Shaping an antibody against a subunit of a sodium pump

An arginine on a strand of the target lay among three loops of the starting antibody, which met it with a tryptophan ring, a backbone hydrogen bond and a glutamate. The target sequence came from Na(+)-translocating NADH-quinone reductase subunit B of Paraglaciecola. All structures and outcomes here were predicted by computer, and none was measured.

Target sequence: MFTYELQSVTTQKPDIEVVTVESHEMSLYILRLTIASRKGVVFDKQTKRPAVFRSTEHIREVLSECNVAYAELIHLSPYDEMIGNGKSERAMVLPLFI

Starting antibody Fv: VH: QVQLVQSGAEVKKPGASVKVSCKASGYTSDEYIINWMRQAPGQGLEWMGWIYVAFGSPTYADKFQGRVTFTLDTSISTAYMELSRLRSDDTAVYYCARTPTAPTAKYEVKWGQGTLVTVSS VL: DVVMTQSPLSLPVTLGQPASISCRSSQSLLSSNGLVLLHWYLQKPGQSPQLLIYLASFRAWGVPDRFSGSGSGTDFTLKISRVEAEDVGVYYCMQELGTPHTFGQGTKLEIK

The two are predicted to dock like this:
Amino acid sequence: MFTYELQSVTTQKPDIEVVTVESHEMSLYILRLTIASRKGVVFDKQTKRPAVFRSTEHIREVLSECNVAYAELIHLSPYDEMIGNGKSERAMVLPLFI
Amino acid sequence: QVQLVQSGAEVKKPGASVKVSCKASGYTSDEYIINWMRQAPGQGLEWMGWIYVAFGSPTYADKFQGRVTFTLDTSISTAYMELSRLRSDDTAVYYCARTPTAPTAKYEVKWGQGTLVTVSS
Amino acid sequence: DVVMTQSPLSLPVTLGQPASISCRSSQSLLSSNGLVLLHWYLQKPGQSPQLLIYLASFRAWGVPDRFSGSGSGTDFTLKISRVEAEDVGVYYCMQELGTPHTFGQGTKLEIK
Repeated sequence: MFTYELQSVTTQKPDIEVVTVESHEMSLYILRLTIASRKGVVFDKQTKRPAVFRSTEHIREVLSECNVAYAELIHLSPYDEMIGNGKSERAMVLPLFI
Repeated sequence: QVQLVQSGAEVKKPGASVKVSCKASGYTSDEYIINWMRQAPGQGLEWMGWIYVAFGSPTYADKFQGRVTFTLDTSISTAYMELSRLRSDDTAVYYCARTPTAPTAKYEVKWGQGTLVTVSS
Repeated sequence: DVVMTQSPLSLPVTLGQPASISCRSSQSLLSSNGLVLLHWYLQKPGQSPQLLIYLASFRAWGVPDRFSGSGSGTDFTLKISRVEAEDVGVYYCMQELGTPHTFGQGTKLEIK
């Protein structure tokens, strides 16, 4: 698993193969990018945690100058924490137009 | 419901090392961070660092850099904190705590029961 | 490091009366994403800390609605509308905007 620093992405404006937006409760979004066949999580340099976005529009603005080939929205179910198998059986993957 | 069960109290001499375990029972996932804190007798809480369950990547507070190591054994849902070159001022109750990787509407935080480490000559 | 300063450090309160605890940070706890990375914990006698309030104002699961938190910059307040005997313990504010994460000194709440 790779990590991408948010400011580096906005500065370098890389070609992005896949934008994966992971939706959480409270309209909180985590951003994952696939660049040069390497999937990684976008991190906030200040908190040293995954960058948290409050809307898909904010993600679109951040990535507006990047060339994005494909984008998807993943909606994760809280039930995966209760199942104990380490992956969500209720995840939904939907195309996202950026 | 998740519970964190820590290893038992330890008595150590200065210069030794201690390794504290923190086992998660119940459901587990890799969307969590294991934090380590300590509390000296009669004092407040001090954060020592954390480790991401998904990445196995530790972050250490500068004060402990070079003396502390965080590890995971995901096969038994257990996190470890090892502190070396112990001094008498390392006497404290050591806590693990599980926090979500990202805040959610269910921002659930669970602490272990604590492990007393006494360092005395 | 971000310094967290609590006041008062000792808070004797009459049962049924309100209580208020202040926490001040040496820098803003507002992240670039609009989250306020300030939490409140209660450590009851002989127990591990437990989360009360996260992100300055959200109650953790199972926390009674007599607890509330506010603040958005460097000044934060935890309020208890009616103190009950089970509220005795040490209250800590804690920031996780930057590493190391830091706690306030603690406020010991006692029934007088």

HC and LC mark the antibody's heavy and light chains, each numbered sequentially. Residues without a chain label, such as that arginine, Arg49, belong to the target.

Round 1 changed HC threonine 28 to glutamine and HC tryptophan 50 to glutamate. The threonine had no steady contact, while the tryptophan lay against Lys48 and Arg49. Computed binding went down, and the variant could not be placed with confidence. A broad ring may suit the long stems of these basic residues better than an opposite charge does, though neither substitution was tested alone.

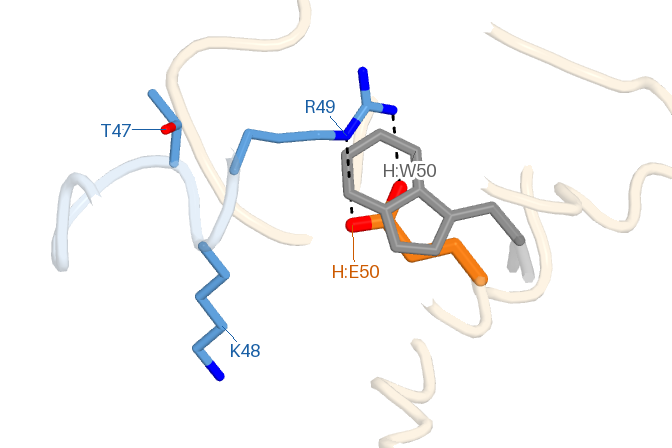
HC tryptophan 50 (gray, old) to glutamate (orange, new), with target Thr47, Lys48 and Arg49 in blue. Each close-up shows one of several predicted models, with close polar atoms joined by dashes; the text counts only contacts that most of the models share.

Round 2 changed LC glutamate 96, which formed a salt bridge with Arg49, to glutamine. The variant scored below the starting design and had no reliable pose. Glutamine probably gave up the charge pairing without offering anything in its place.

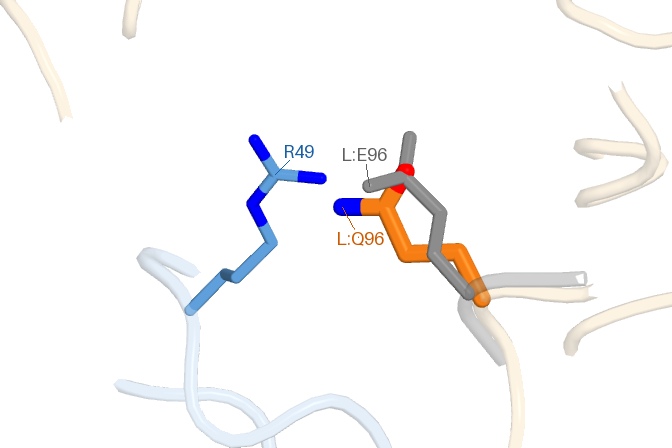
LC glutamate 96 to glutamine beside Arg49, overlaid on the earlier pose.

Round 3 changed HC threonine 99 to serine and HC lysine 106 to aspartate. The old residues only grazed Arg49 and Pro78, respectively. Computed binding was about level, and the starting design remained the current lead. The serine still grazed Arg49, and the aspartate sat near the like charge of Glu25 at no evident net cost.

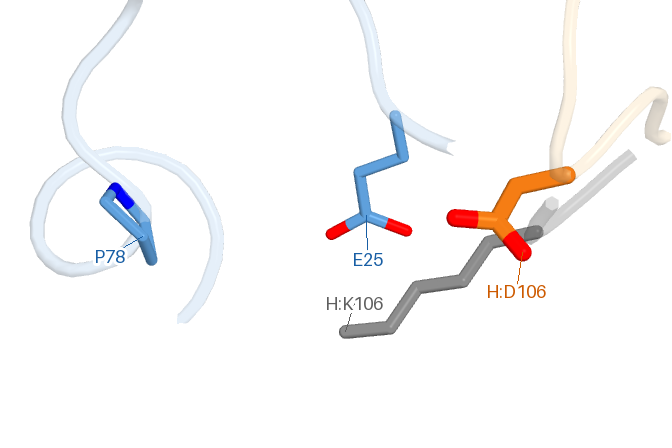
HC lysine 106 to aspartate, with Glu25 and Pro78.

Round 4 paired HC tryptophan 50 to glutamate, at the Lys48 and Arg49 contact, with HC threonine 104 to tryptophan, at a contact with His24. The predicted effect was negative, and no dependable complex emerged. The substitution shared with round 1 was a plausible cause, but the added bulk near His24 could also have interfered.

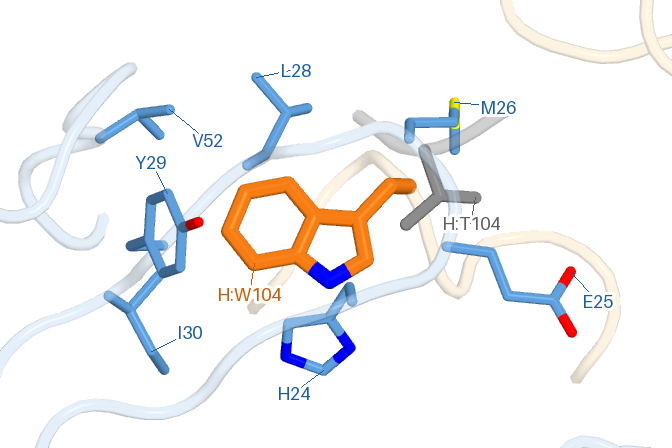
HC threonine 104 to tryptophan, with His24, Leu28 and neighbors.

Round 5 changed LC leucine 35 to valine and LC serine 57 to glutamate. The leucine rested on Val52 and Arg54, and the serine had no lasting contact. Computed binding went up, making this the current lead. The valine kept both contacts, while the glutamate formed a salt bridge with Arg54. Elsewhere, HC Ile33 met Arg49 and LC Asn33 met His58. The new charge pair may have helped, but its share could not be separated from the valine's.

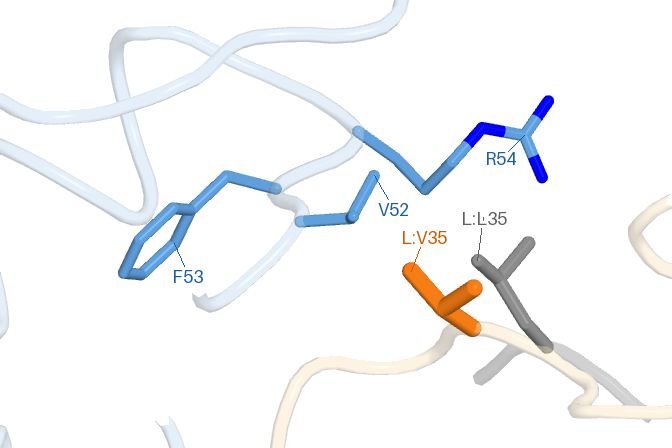
LC leucine 35 to valine, with Val52, Phe53 and Arg54.

Round 6 changed LC asparagine 33 to leucine. In the current lead, the asparagine hydrogen-bonded to Asp44 and touched His58. The substitution was computed to be favorable and was kept. Leucine nestled among Leu6, Ala51, Phe53 and His58, although HC Trp50 lost touch with Lys48. This largely nonpolar patch probably suited a hydrocarbon of leucine's shape better than an amide.

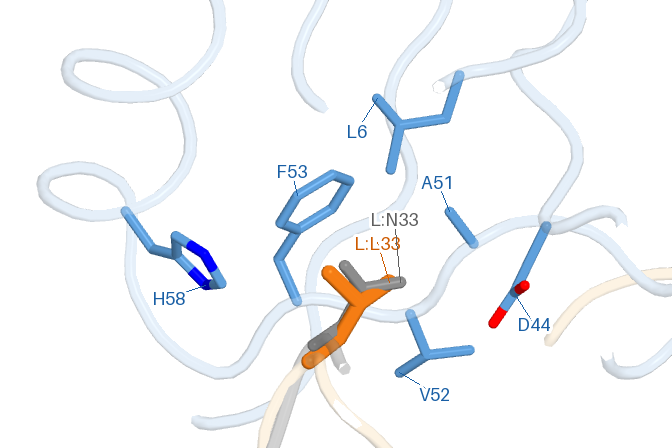
LC asparagine 33 to leucine, with Leu6, Asp44, Ala51, Phe53 and His58.

Round 7 changed HC glutamate 31, then resting against Met1, to leucine. The variant came out far behind in the prediction. Leucine found no steady partner, while HC Trp50 regained Lys48 and HC Tyr107 hydrogen-bonded to Arg49. The position may favor an acid, given nearby Arg32, but the contact changes alone did not explain so large a drop.

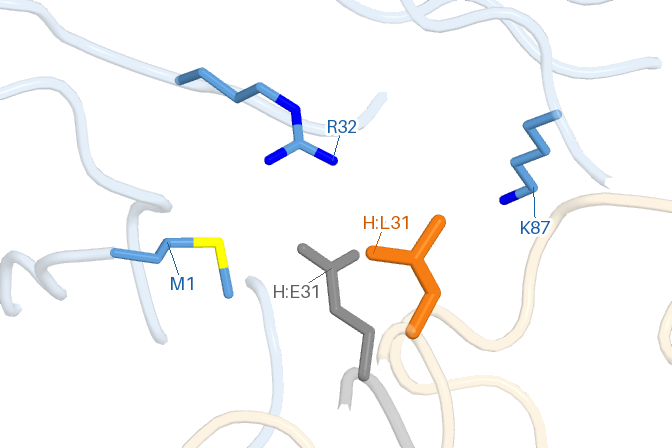
HC glutamate 31 to leucine, with Met1, Arg32 and Lys87.

Round 8 changed HC tyrosine 52 to valine and HC threonine 99 to tyrosine. The original tyrosine lay against Phe43 and hydrogen-bonded to the Lys48 backbone, whereas the threonine brushed Arg49. The pair scored below the current lead. Valine held neither contact, and the new tyrosine still only brushed Arg49. Losing the ring and hydroxyl at HC position 52 was the likelier cause, despite some packing gained elsewhere.

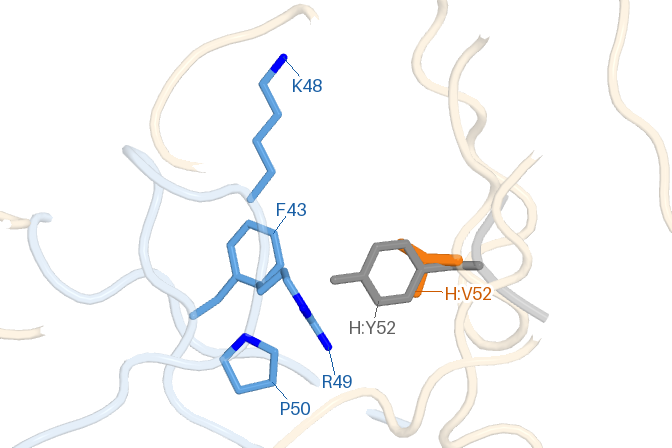
HC tyrosine 52 to valine, with Phe43, Lys48, Arg49 and Pro50.

Round 9 changed LC serine 32 to glutamate and LC leucine 33 to isoleucine. The serine skimmed Gln46, and the leucine occupied the patch around Leu6 and Phe53. Computed binding went down sharply, leaving no trustworthy pose. Isoleucine branches closer to the backbone and may have fitted poorly, or the added charge may have been responsible.

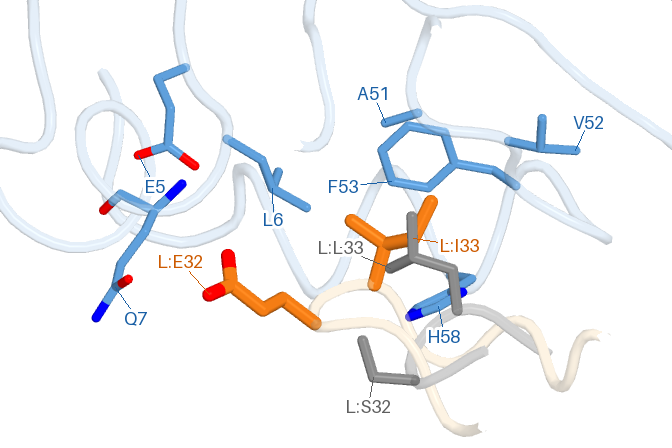
LC serine 32 to glutamate and LC leucine 33 to isoleucine, with Leu6, Ala51, Phe53 and His58.

Round 10 changed LC leucine 37, which had no consistent target contact, to tyrosine. The predicted effect was positive, and the variant became the current lead. The tyrosine packed against Thr47, suggesting that the longer side chain reached the target more readily.

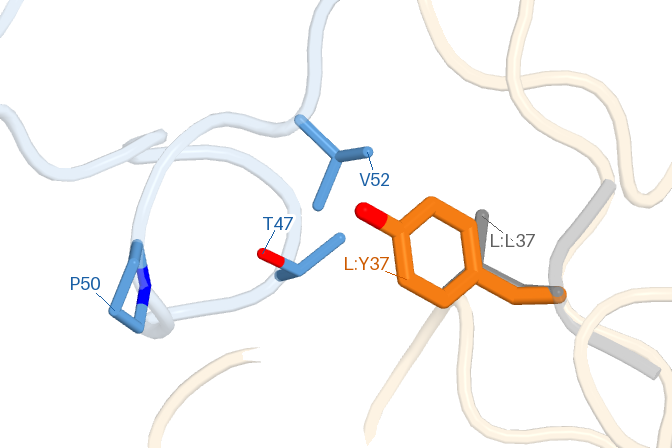
LC leucine 37 to tyrosine, with Thr47, Pro50 and Val52.

Round 11 changed HC alanine 105 to proline and LC glutamate 96 to leucine. The alanine touched Pro78, and the glutamate held its salt bridge with Arg49. The pair came out ahead in the prediction and was carried forward. Proline reached both Leu76 and Pro78, while leucine lay along Arg49 and hydrogen-bonded to it through its own backbone. HC contacts with Met1 grew, although the backbones of HC Pro100 and HC Thr101 released Arg49 and HC Thr104 left His24. Nonpolar packing may have replaced the salt bridge as glutamine could not, or the proline may have covered its loss.

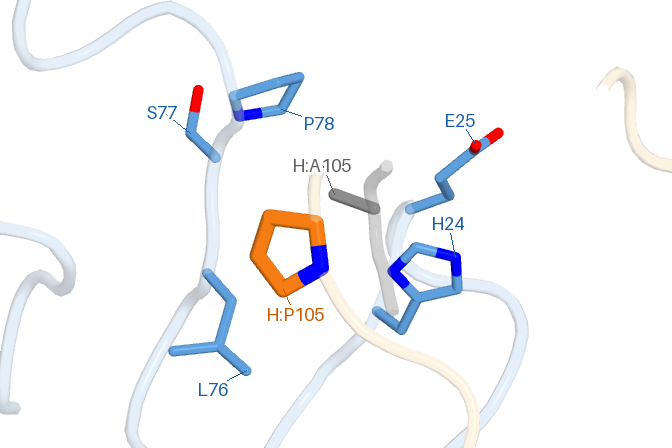
HC alanine 105 to proline, with Leu76, Ser77 and Pro78.

Round 12 changed HC threonine 101 to tryptophan and LC tyrosine 37 back to leucine. The old residues touched Pro50 and Thr47, respectively. The combination was computed to be unfavorable. Yet the tryptophan spread across Met1, Val41, Phe43 and Pro50, with a backbone hydrogen bond to Arg49, and the leucine now reached Thr47. HC Asp30, HC Tyr52 and HC Ala54 all lost Met1, so the large ring may have displaced useful contacts. Removing the tyrosine may also have cost something.

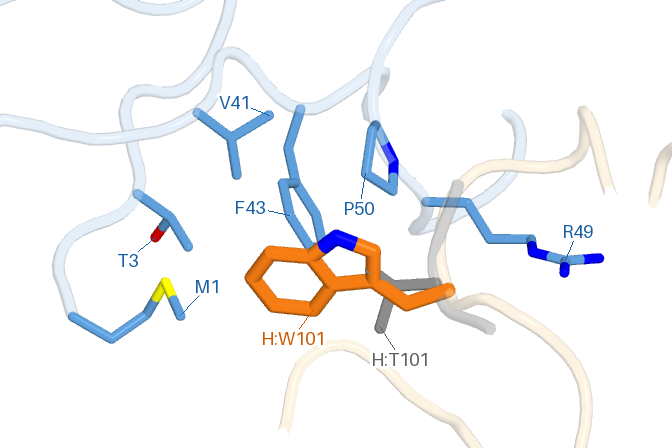
HC threonine 101 to tryptophan, with Met1, Val41, Phe43 and Pro50.

Round 13 changed LC serine 31 to methionine and LC glutamate 57 to phenylalanine. The serine lightly touched Gln46, and the glutamate by then only grazed Arg54. The variant scored far below the current lead, and its placement was uncertain. Such faint contacts did not explain the loss, though either larger side chain might have crowded the interface.

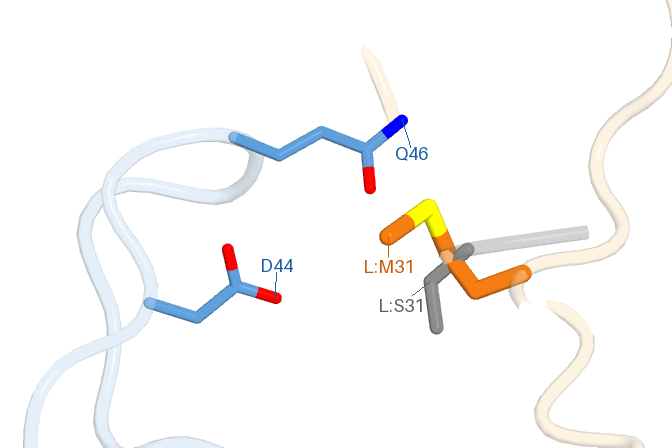
LC serine 31 to methionine near Asp44 and Gln46, overlaid on the earlier pose.

Round 14 changed HC proline 103, which sat against His24, Leu28 and Val52, to histidine. The predicted effect was strongly negative, with no convincing bound arrangement. Proline's compact, nonpolar ring probably fitted this surface and constrained the loop in ways a polar side chain could not.

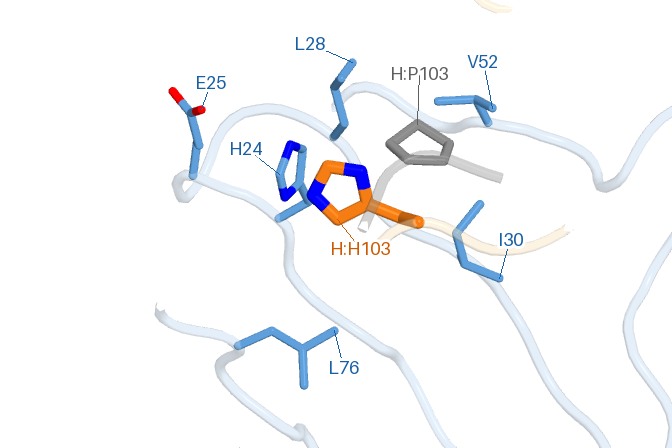
HC proline 103 to histidine near His24, Leu28 and Val52, overlaid on the earlier pose.

Round 15 changed HC tyrosine 52 to aspartate and HC proline 103 to asparagine. The tyrosine contacted Met1, Phe43 and the Lys48 backbone, and the proline touched His24, Leu28 and Val52. Computed binding went down steeply. The antibody shifted, leaving the aspartate without a steady partner and the asparagine just brushing Glu22 and Arg32. Both losses of packing probably mattered, in keeping with rounds 8 and 14.

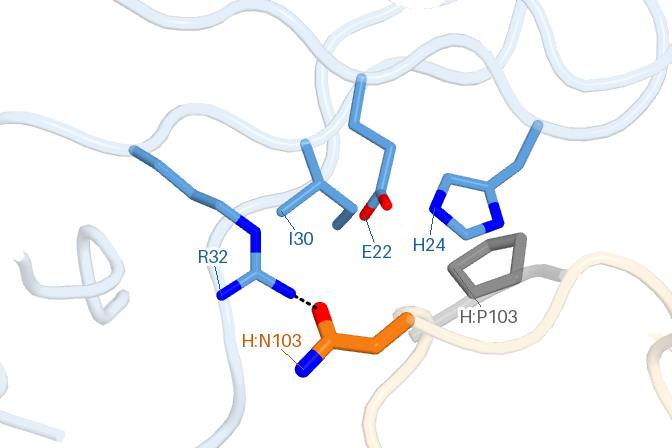
HC proline 103 to asparagine near Glu22, His24, Ile30 and Arg32, with the earlier antibody overlaid on the new pose.

The best design overall was the lead from round 11, which scored far above the start in predicted binding. It carried HC Pro105 together with LC Leu33, LC Val35, LC Tyr37, LC Glu57 and LC Leu96.

Final sequence: VH: QVQLVQSGAEVKKPGASVKVSCKASGYTSDEYIINWMRQAPGQGLEWMGWIYVAFGSPTYADKFQGRVTFTLDTSISTAYMELSRLRSDDTAVYYCARTPTAPTPKYEVKWGQGTLVTVSS VL: DVVMTQSPLSLPVTLGQPASISCRSSQSLLSSLGVVYLHWYLQKPGQSPQLLIYLAEFRAWGVPDRFSGSGSGTDFTLKISRVEAEDVGVYYCMQLLGTPHTFGQGTKLEIK

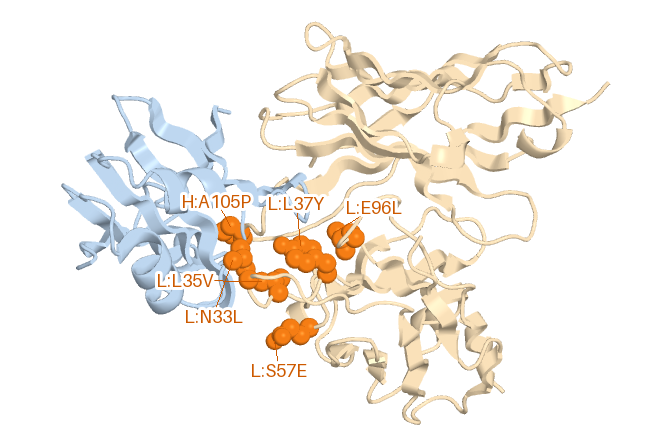
The final complex, with the target pale blue, the antibody pale orange and side chains that differ from the start as orange spheres.

Against this target, the predictions favored closely fitted packing supported by a few polar contacts. Around Arg49, that meant aromatic rings at HC 50 and HC 52, covering Lys48, Arg49 and Phe43, and tyrosine at LC 37 against Thr47. They also favored leucine at LC 33 for the patch around Leu6 and Phe53, proline at HC 103 against Leu28 and Val52, and glutamate at HC 31, which paired with Arg32 in the final model. Valine at LC 35 with glutamate at LC 57, and proline at HC 105 with leucine at LC 96, were supported only as pairs.

The predictions disfavored polar replacements for HC Pro103, leucine at HC 31 and glutamine at LC 96. On the less certain evidence of paired substitutions, they also argued against removing the rings at HC 50 and HC 52, or enlarging LC 31, LC 32 or HC 101, even when the larger side chain touched more of the target.